Interviewer: The target is a MaoC-like domain-containing protein from Staphylococcus: MTFNHELVTRYLKLVNDNNPIHNHIVPGQLIVEKAFLICKVNWKSYSIKYRKATIINENVRFDKELENKITVKNDRNEIKIVITKKV

The starting nanobody, numbered sequentially along its chain, is: QVQLAESGGGLVQAGGSLRLSCAASGRTLRGVIMGWFRQAPGKERDFVAGIGVNAGTTYYADSVKGRFTITRDNYKNTLYLQMDSLKPEDTAVYYCKGLFYDYDTDKDYDVWGQGTLVTVSS

Predicted complex (target, then binder):
């Protein structure tokens, strides 16, 4: 999956984020929202660890590990985001 | 095919409260990032509030922070805006918006409601 400029622009308007860094950097929270959508989870309590920035059009995948962890990685297996379900 | 319908608008005195609802049909709101916008007469449509796919992440315009509360109920397929301490400058048509994902085309798209009028008298 990639986050193109069109998707990022739609998201930024919806959450009123005007930070110009997002001309190049995908908003971390947008990636988390997509992780929940794609992995079909509805976690009410969770933690997020932001490891590395994801650039626009960078290919990433969502790995659901057990019932309590989602890891976002690029094609080089670099970890971008780790989401952990809390009890 | 997805439609959003706002309700709960009306005339209210300054200092009063209203609760807006945005009901979705055609698709569930599950996995949809949602928001409220408003358009005052002669002005552009402005951001009011946003909410992530779960209820844990919310965003507010500075002008409404502390007075308005955005919530969602995925079971009822409905987005809400609780508006307290209303002011005449809150007078506008209020729109809900969702960022939807189409699994068949692998594309994201926006859907707007048709709006509900809120009038706040002094």
């Amino acid at each position: 999956m990639t986050f193109n400029h069109e998707l990022v622009t739609r998201y930024l308007k919806l959450v009123n984020d005007n930070n110009p860094i997002h001309n190049h950097i995908v908003p971390g929270q947008l990636i988390v929202e997509k992780a929940f959508l794609i992995c079909k989870v509805n976690w009410k309590s969770y933690s997020i660890k932001y490891r590395k920035a994801t650039i626009i059009n960078e290919n990433v995948r969502f790995d659901k590990e057990l019932e309590n962890k989602i890891t976002v990685k690029n094609d080089r297996n670099e970890i971008k985001i780790v989401i952990t379900k809390k009890v | 095919q997805v439609q959003l319908a706002e309700s709960g608008g009306g005339l209210v005195q300054a200092g009063g409260s209203l609760r807006l609802s945005c009901a979705a049909s055609g698709r569930t709101l599950r996995g949809v990032i949602m928001g409220w916008f408003r358009q005052a007469p002669g002005k552009e449509r402005d951001f009011v509030a946003g909410i992530g796919v779960n209820a844990g992440t919310t965003y507010y315009a500075d002008s409404v922070k502390g007075r308005f509360t955005i919530t969602r109920d995925n079971y009822k397929n409905t987005l809400y805006l609780q508006m307290d301490s209303l002011k005449p400058e809150d007078t506008a048509v209020y729109y809900c918006k969702g960022l939807f994902y189409d699994y068949d085309t692998d594309k994201d798209y926006d859907v707007w409601g048709q709006g509900t009028l809120v009038t706040v008298s002094s």

Designer: Every structure and binding effect here is computed, not measured.

Interviewer: The first step is I33Y. In CDR1, the binder's Ile33 rests against the target's Tyr11, Leu14 and Glu33. What happens?

Designer: It comes out far behind in the prediction. Tyrosine loses Leu14, and CDR2 loses contacts too, despite new hydrogen bonds from CDR3. The bulky ring probably shifts the binder.

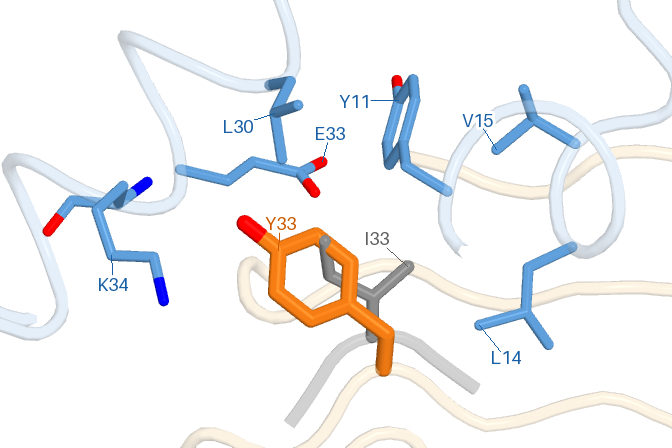
I33Y beside target Tyr11, Leu14 and Glu33, with the old side chain gray, the new orange and the target blue. Each close-up shows one of several predicted models, with close polar atoms joined by dashes; the text follows the consensus of the predictions, so the two can differ.

Interviewer: What about Y59R, L99A and D110L? Binder Tyr59 hydrogen-bonds to target Tyr11 and touches Val15, Leu99 meets Arg10 and Tyr11, and Asp110 pairs with Arg10.

Designer: They are predicted to impair binding severely. No reliable pose emerges, and the blame can't be divided.

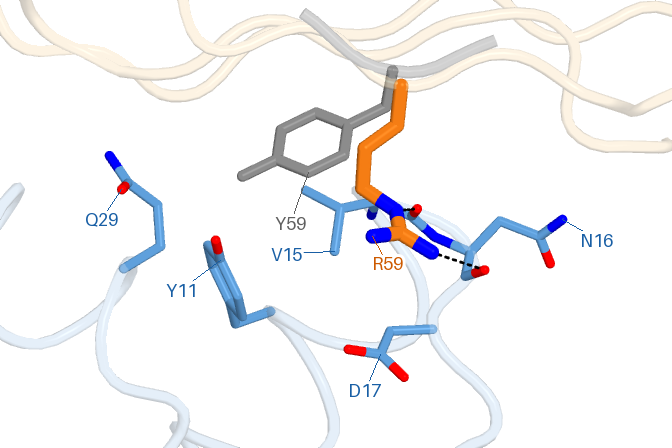
Y59R with target Tyr11, Val15 and Gln29.

Interviewer: And D108Y? In CDR3, Asp108 touches target Leu7 and forms a salt bridge with Lys34.

Designer: Predicted binding is about unchanged, so the baseline stays. Tyrosine lies against both residues and adds a backbone hydrogen bond to Arg10, perhaps offsetting the lost bridge.

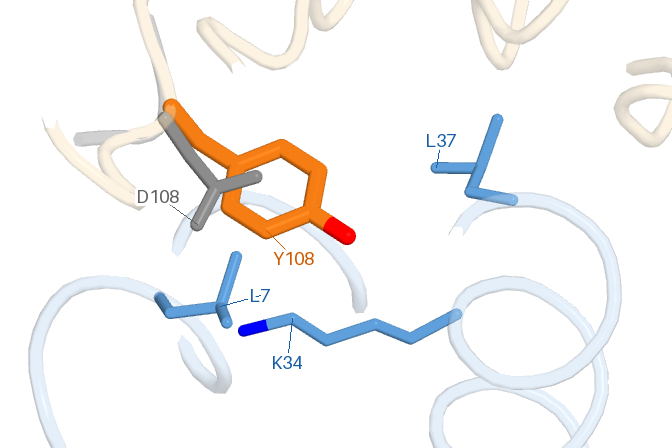
D108Y with target Leu7 and Lys34.

Interviewer: Suppose I33D replaces the isoleucine facing target Tyr11, Leu14 and Glu33.

Designer: That is expected to reduce affinity sharply. The pose is uncertain, but a carboxylate probably suits neither the greasy patch nor the acidic Glu33.

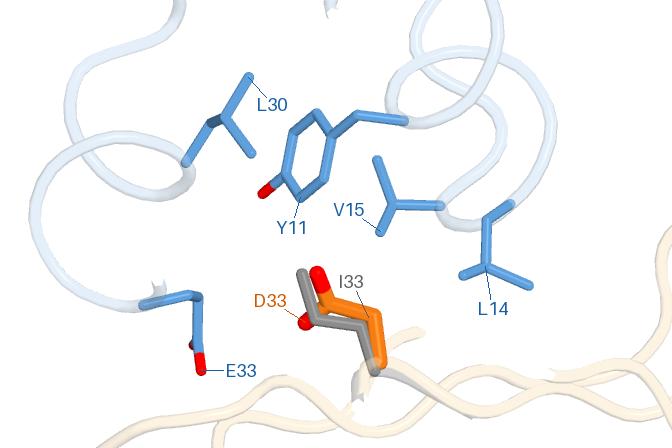
I33D, laid onto the baseline pose, near target Tyr11, Leu14 and Glu33.

Interviewer: Next come I33L, Y59R and Y101S. Ile33 and Tyr59 flank target Tyr11, while Tyr101 leans on Leu37.

Designer: The set is expected to hurt. Leu33 keeps isoleucine's partners, Arg59 holds Val15 but drops the bond to Tyr11, and Ser101 trades Leu37 for a hydrogen bond to Lys34. Losing the aromatic rings may be the cost.

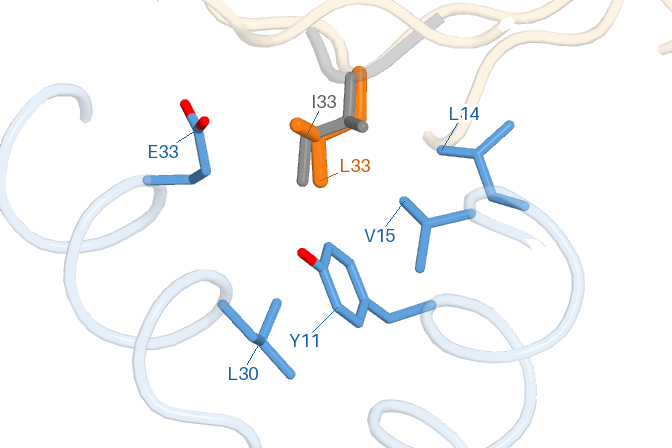
I33L with target Tyr11, Leu14 and Glu33.

Interviewer: How about G31Q, Y59M and L99K? Gly31 grazes target Leu37, Tyr59 meets Tyr11 and Val15, and Leu99 meets Arg10 and Tyr11.

Designer: This variant falls far behind in the prediction, with no trustworthy pose. Lysine near the target's Arg10 could be repelled, but no swap is isolated.

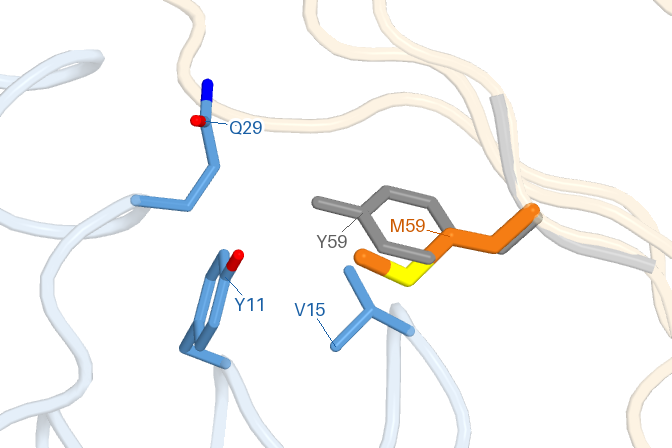
Y59M, laid onto the baseline pose, near target Tyr11 and Val15.

Interviewer: Then I33L, G35A and Y59L? Ile33 touches target Leu14, Gly35 hardly reaches it, and Tyr59 bonds to Tyr11.

Designer: Together they are predicted to impair binding. Leu33 keeps its partners and Ala35 settles against Leu14, but Leu59 retains only Val15. The missing hydrogen bond may contribute.

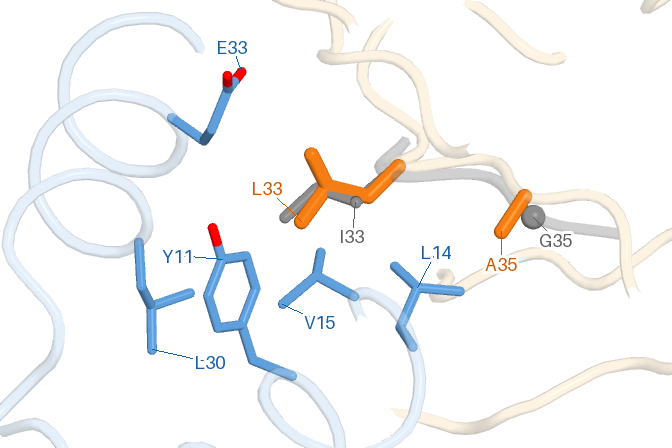
I33L and G35A with target Tyr11, Leu14 and Val15.

Interviewer: What does D110G do to the design, given Asp110's salt bridge with target Arg10?

Designer: It is expected to reduce affinity. Glycine scarcely reaches Arg10, which suggests the charge pair matters.

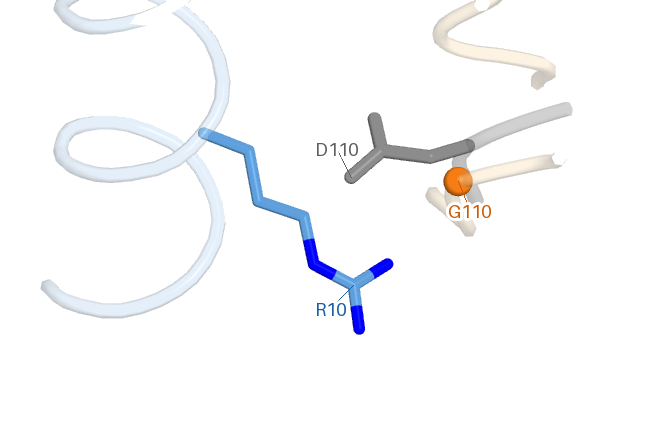
D110G with target Arg10.

Interviewer: And I33R, where isoleucine contacts target Tyr11, Leu14 and Glu33?

Designer: It comes out behind in the prediction. Arginine forms a salt bridge with Glu33, but the binder's Val53 loses its backbone bond to that residue and its contact with Phe36. The new pairing may displace CDR2.

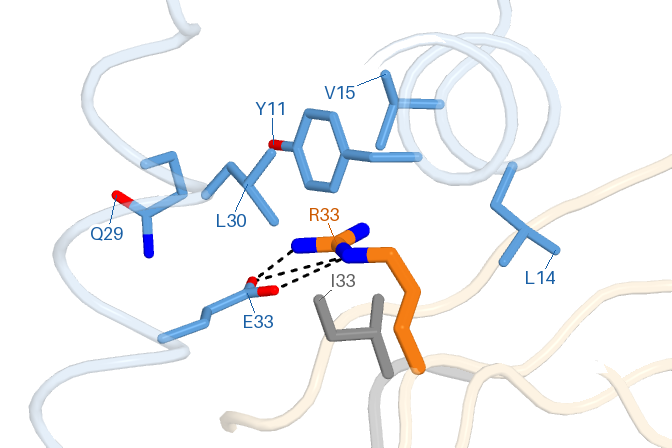
I33R with target Tyr11, Leu14 and Glu33.

Interviewer: Consider G31R, I33P and Y59N. Gly31 skims target Leu37, while Ile33 and Tyr59 both engage Tyr11.

Designer: A large loss of affinity is expected. Without a dependable pose the cause is unclear, though proline could distort CDR1.

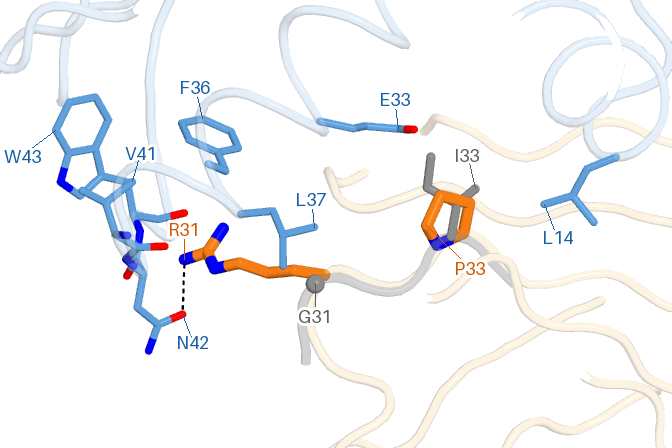
I33P and G31R with target Leu14, Glu33 and Leu37.

Interviewer: What of I33M, G52Y and V53H? Ile33 touches target Glu33, Gly52 just brushes it, and Val53 bonds to it through the backbone and contacts Phe36.

Designer: The combination is expected to hurt badly. The binder gets no convincing placement; perhaps tyrosine doesn't fit in glycine's space.

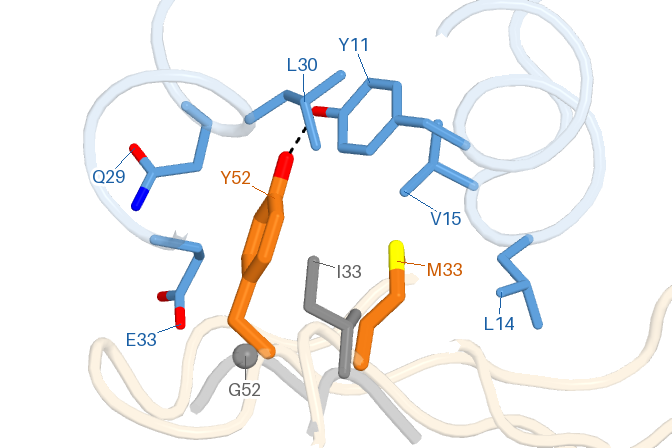
I33M and G52Y with target Tyr11, Leu14 and Glu33.

Interviewer: And I33M alone, against target Tyr11, Leu14 and Glu33?

Designer: It is predicted to improve binding and becomes the baseline. Methionine has the same partners, so contacts alone don't explain the gain; its flexible, uncharged chain may fit more comfortably. That points to the CDR2 swaps as the previous step's problem.

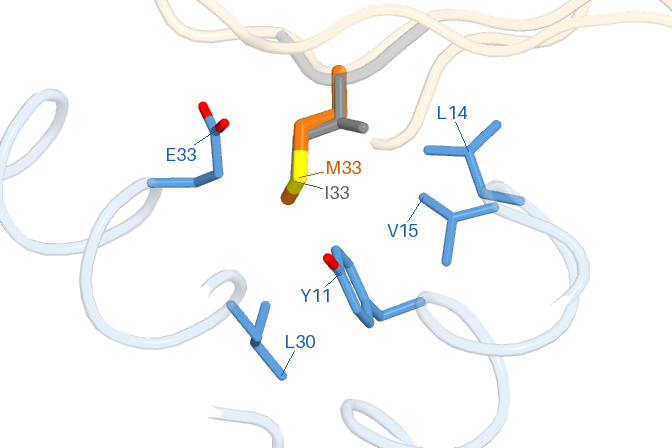
I33M with target Tyr11, Leu14 and Glu33.

Interviewer: Now N54H, in CDR2. In this baseline, Asn54 touches target Phe36 and hydrogen-bonds to the backbone of Trp43.

Designer: It comes out ahead in the prediction and is kept. His54 lies against Phe36 and Leu37 and makes a backbone bond to Glu33, while the binder's Ala55 gains backbone bonds to Glu33 and Tyr46. The ring seems to reseat the loop along the target's helix.

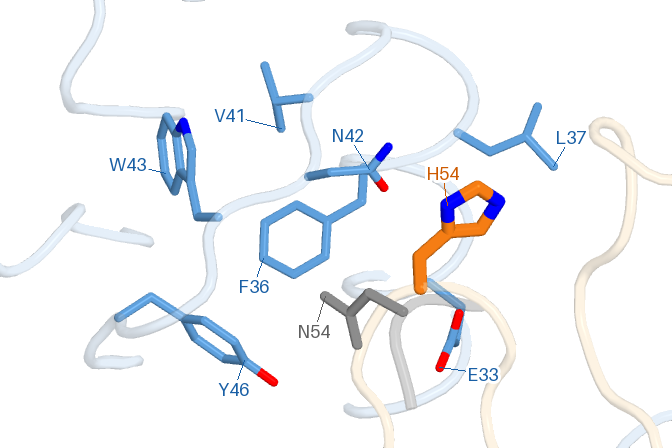
N54H with target Glu33, Phe36, Leu37 and Trp43.

Interviewer: What about A55L, Y103E and D110E? Ala55 bonds to target Glu33 and Tyr46, Tyr103 touches Leu37 and bonds to its backbone, and Asp110 pairs with Arg10.

Designer: They are expected to enhance affinity, and all join the baseline. Leu55 nestles among Gln29, Val32, Glu33, Phe36 and Tyr46, and Glu110 preserves the salt bridge. Glu103 gives up Leu37, which the binder's Arg30 now engages. Leucine filling a largely hydrophobic site is a plausible reason, though it isn't tested alone.

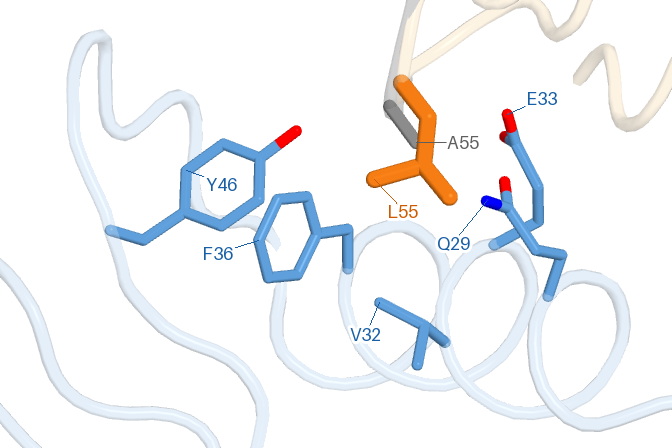
A55L with target Gln29, Val32, Glu33, Phe36 and Tyr46.

Interviewer: Take Y59H, Y101S and Y109E. Tyr59 now rests on target Val15, Tyr101 covers Leu37 and Ile38, and Tyr109 is at the fringe of Arg10.

Designer: Here the swaps are predicted to impair binding. His59 and Glu109 change little in their contacts, whereas Ser101 bonds to Lys34 and loses Ile38. Reduced hydrophobic cover may be responsible.

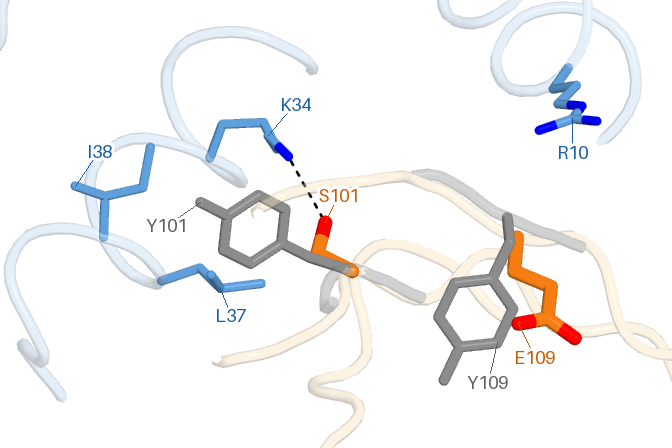
Y101S and Y109E with target Arg10, Lys34, Leu37 and Ile38.

Interviewer: And T57S, where CDR2's Thr57 hydrogen-bonds to target Gln29?

Designer: The prediction is roughly level, and threonine stays. Serine makes only marginal contact with Gln29, so that bond seems to add little.

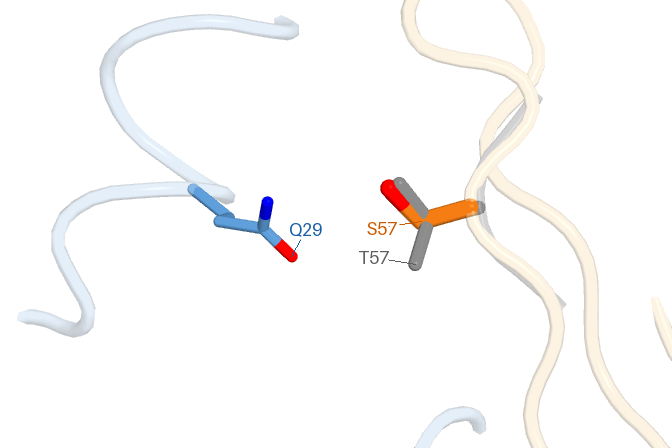
T57S with target Gln29.

Interviewer: How does Y59W fare, replacing the tyrosine on target Val15?

Designer: No real change in affinity is expected, and the baseline stands. Tryptophan also rests on Val15, suggesting either large ring can serve.

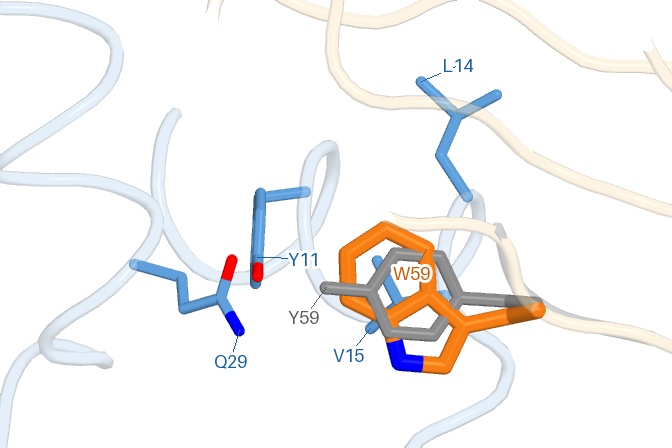
Y59W with target Tyr11, Leu14 and Val15.

Interviewer: Which design is best overall?

Designer: The one carrying I33M, N54H, A55L, Y103E and D110E. It comes out far ahead of the start in the prediction, with a confidently modelled interface: QVQLAESGGGLVQAGGSLRLSCAASGRTLRGVMMGWFRQAPGKERDFVAGIGVHLGTTYYADSVKGRFTITRDNYKNTLYLQMDSLKPEDTAVYYCKGLFYDEDTDKDYEVWGQGTLVTVSS

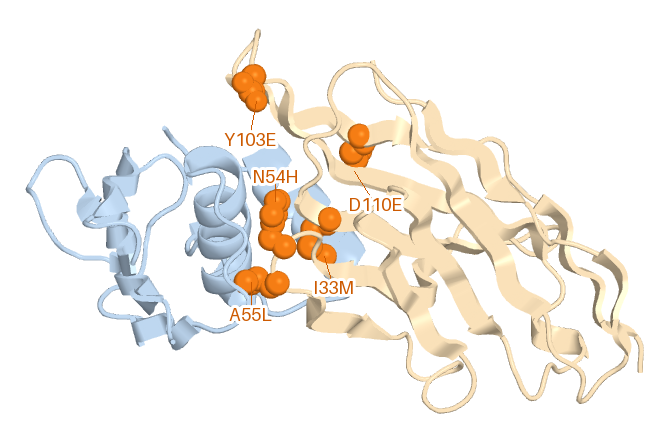
The final complex, with the target pale blue, the binder pale orange and the changed side chains as orange spheres.

Interviewer: What does this target want from a binder?

Designer: The predictions favor hydrophobic cover for its helices, with polar anchors alongside. At binder position 33, flexible methionine does best against target Tyr11, Leu14 and Val15, with framework Phe37 and Phe47 also covering Leu14. In CDR2, they favor histidine at 54 and, less certainly, leucine at 55, gripping the target around Glu33 and Phe36.

They also favor an acid at 110 for target Arg10. Tyrosine or tryptophan serves at 59, and the evidence leans toward keeping Leu99 near Arg10 and Tyr101 over Leu37 and Ile38. Positions 57 and 108 look more tolerant.

Avoid charge or a tyrosine ring at 33, and stripping the side chain from 110. On weaker evidence from combined swaps, avoid serine at 101 and bulky replacements at 52 and 53 together.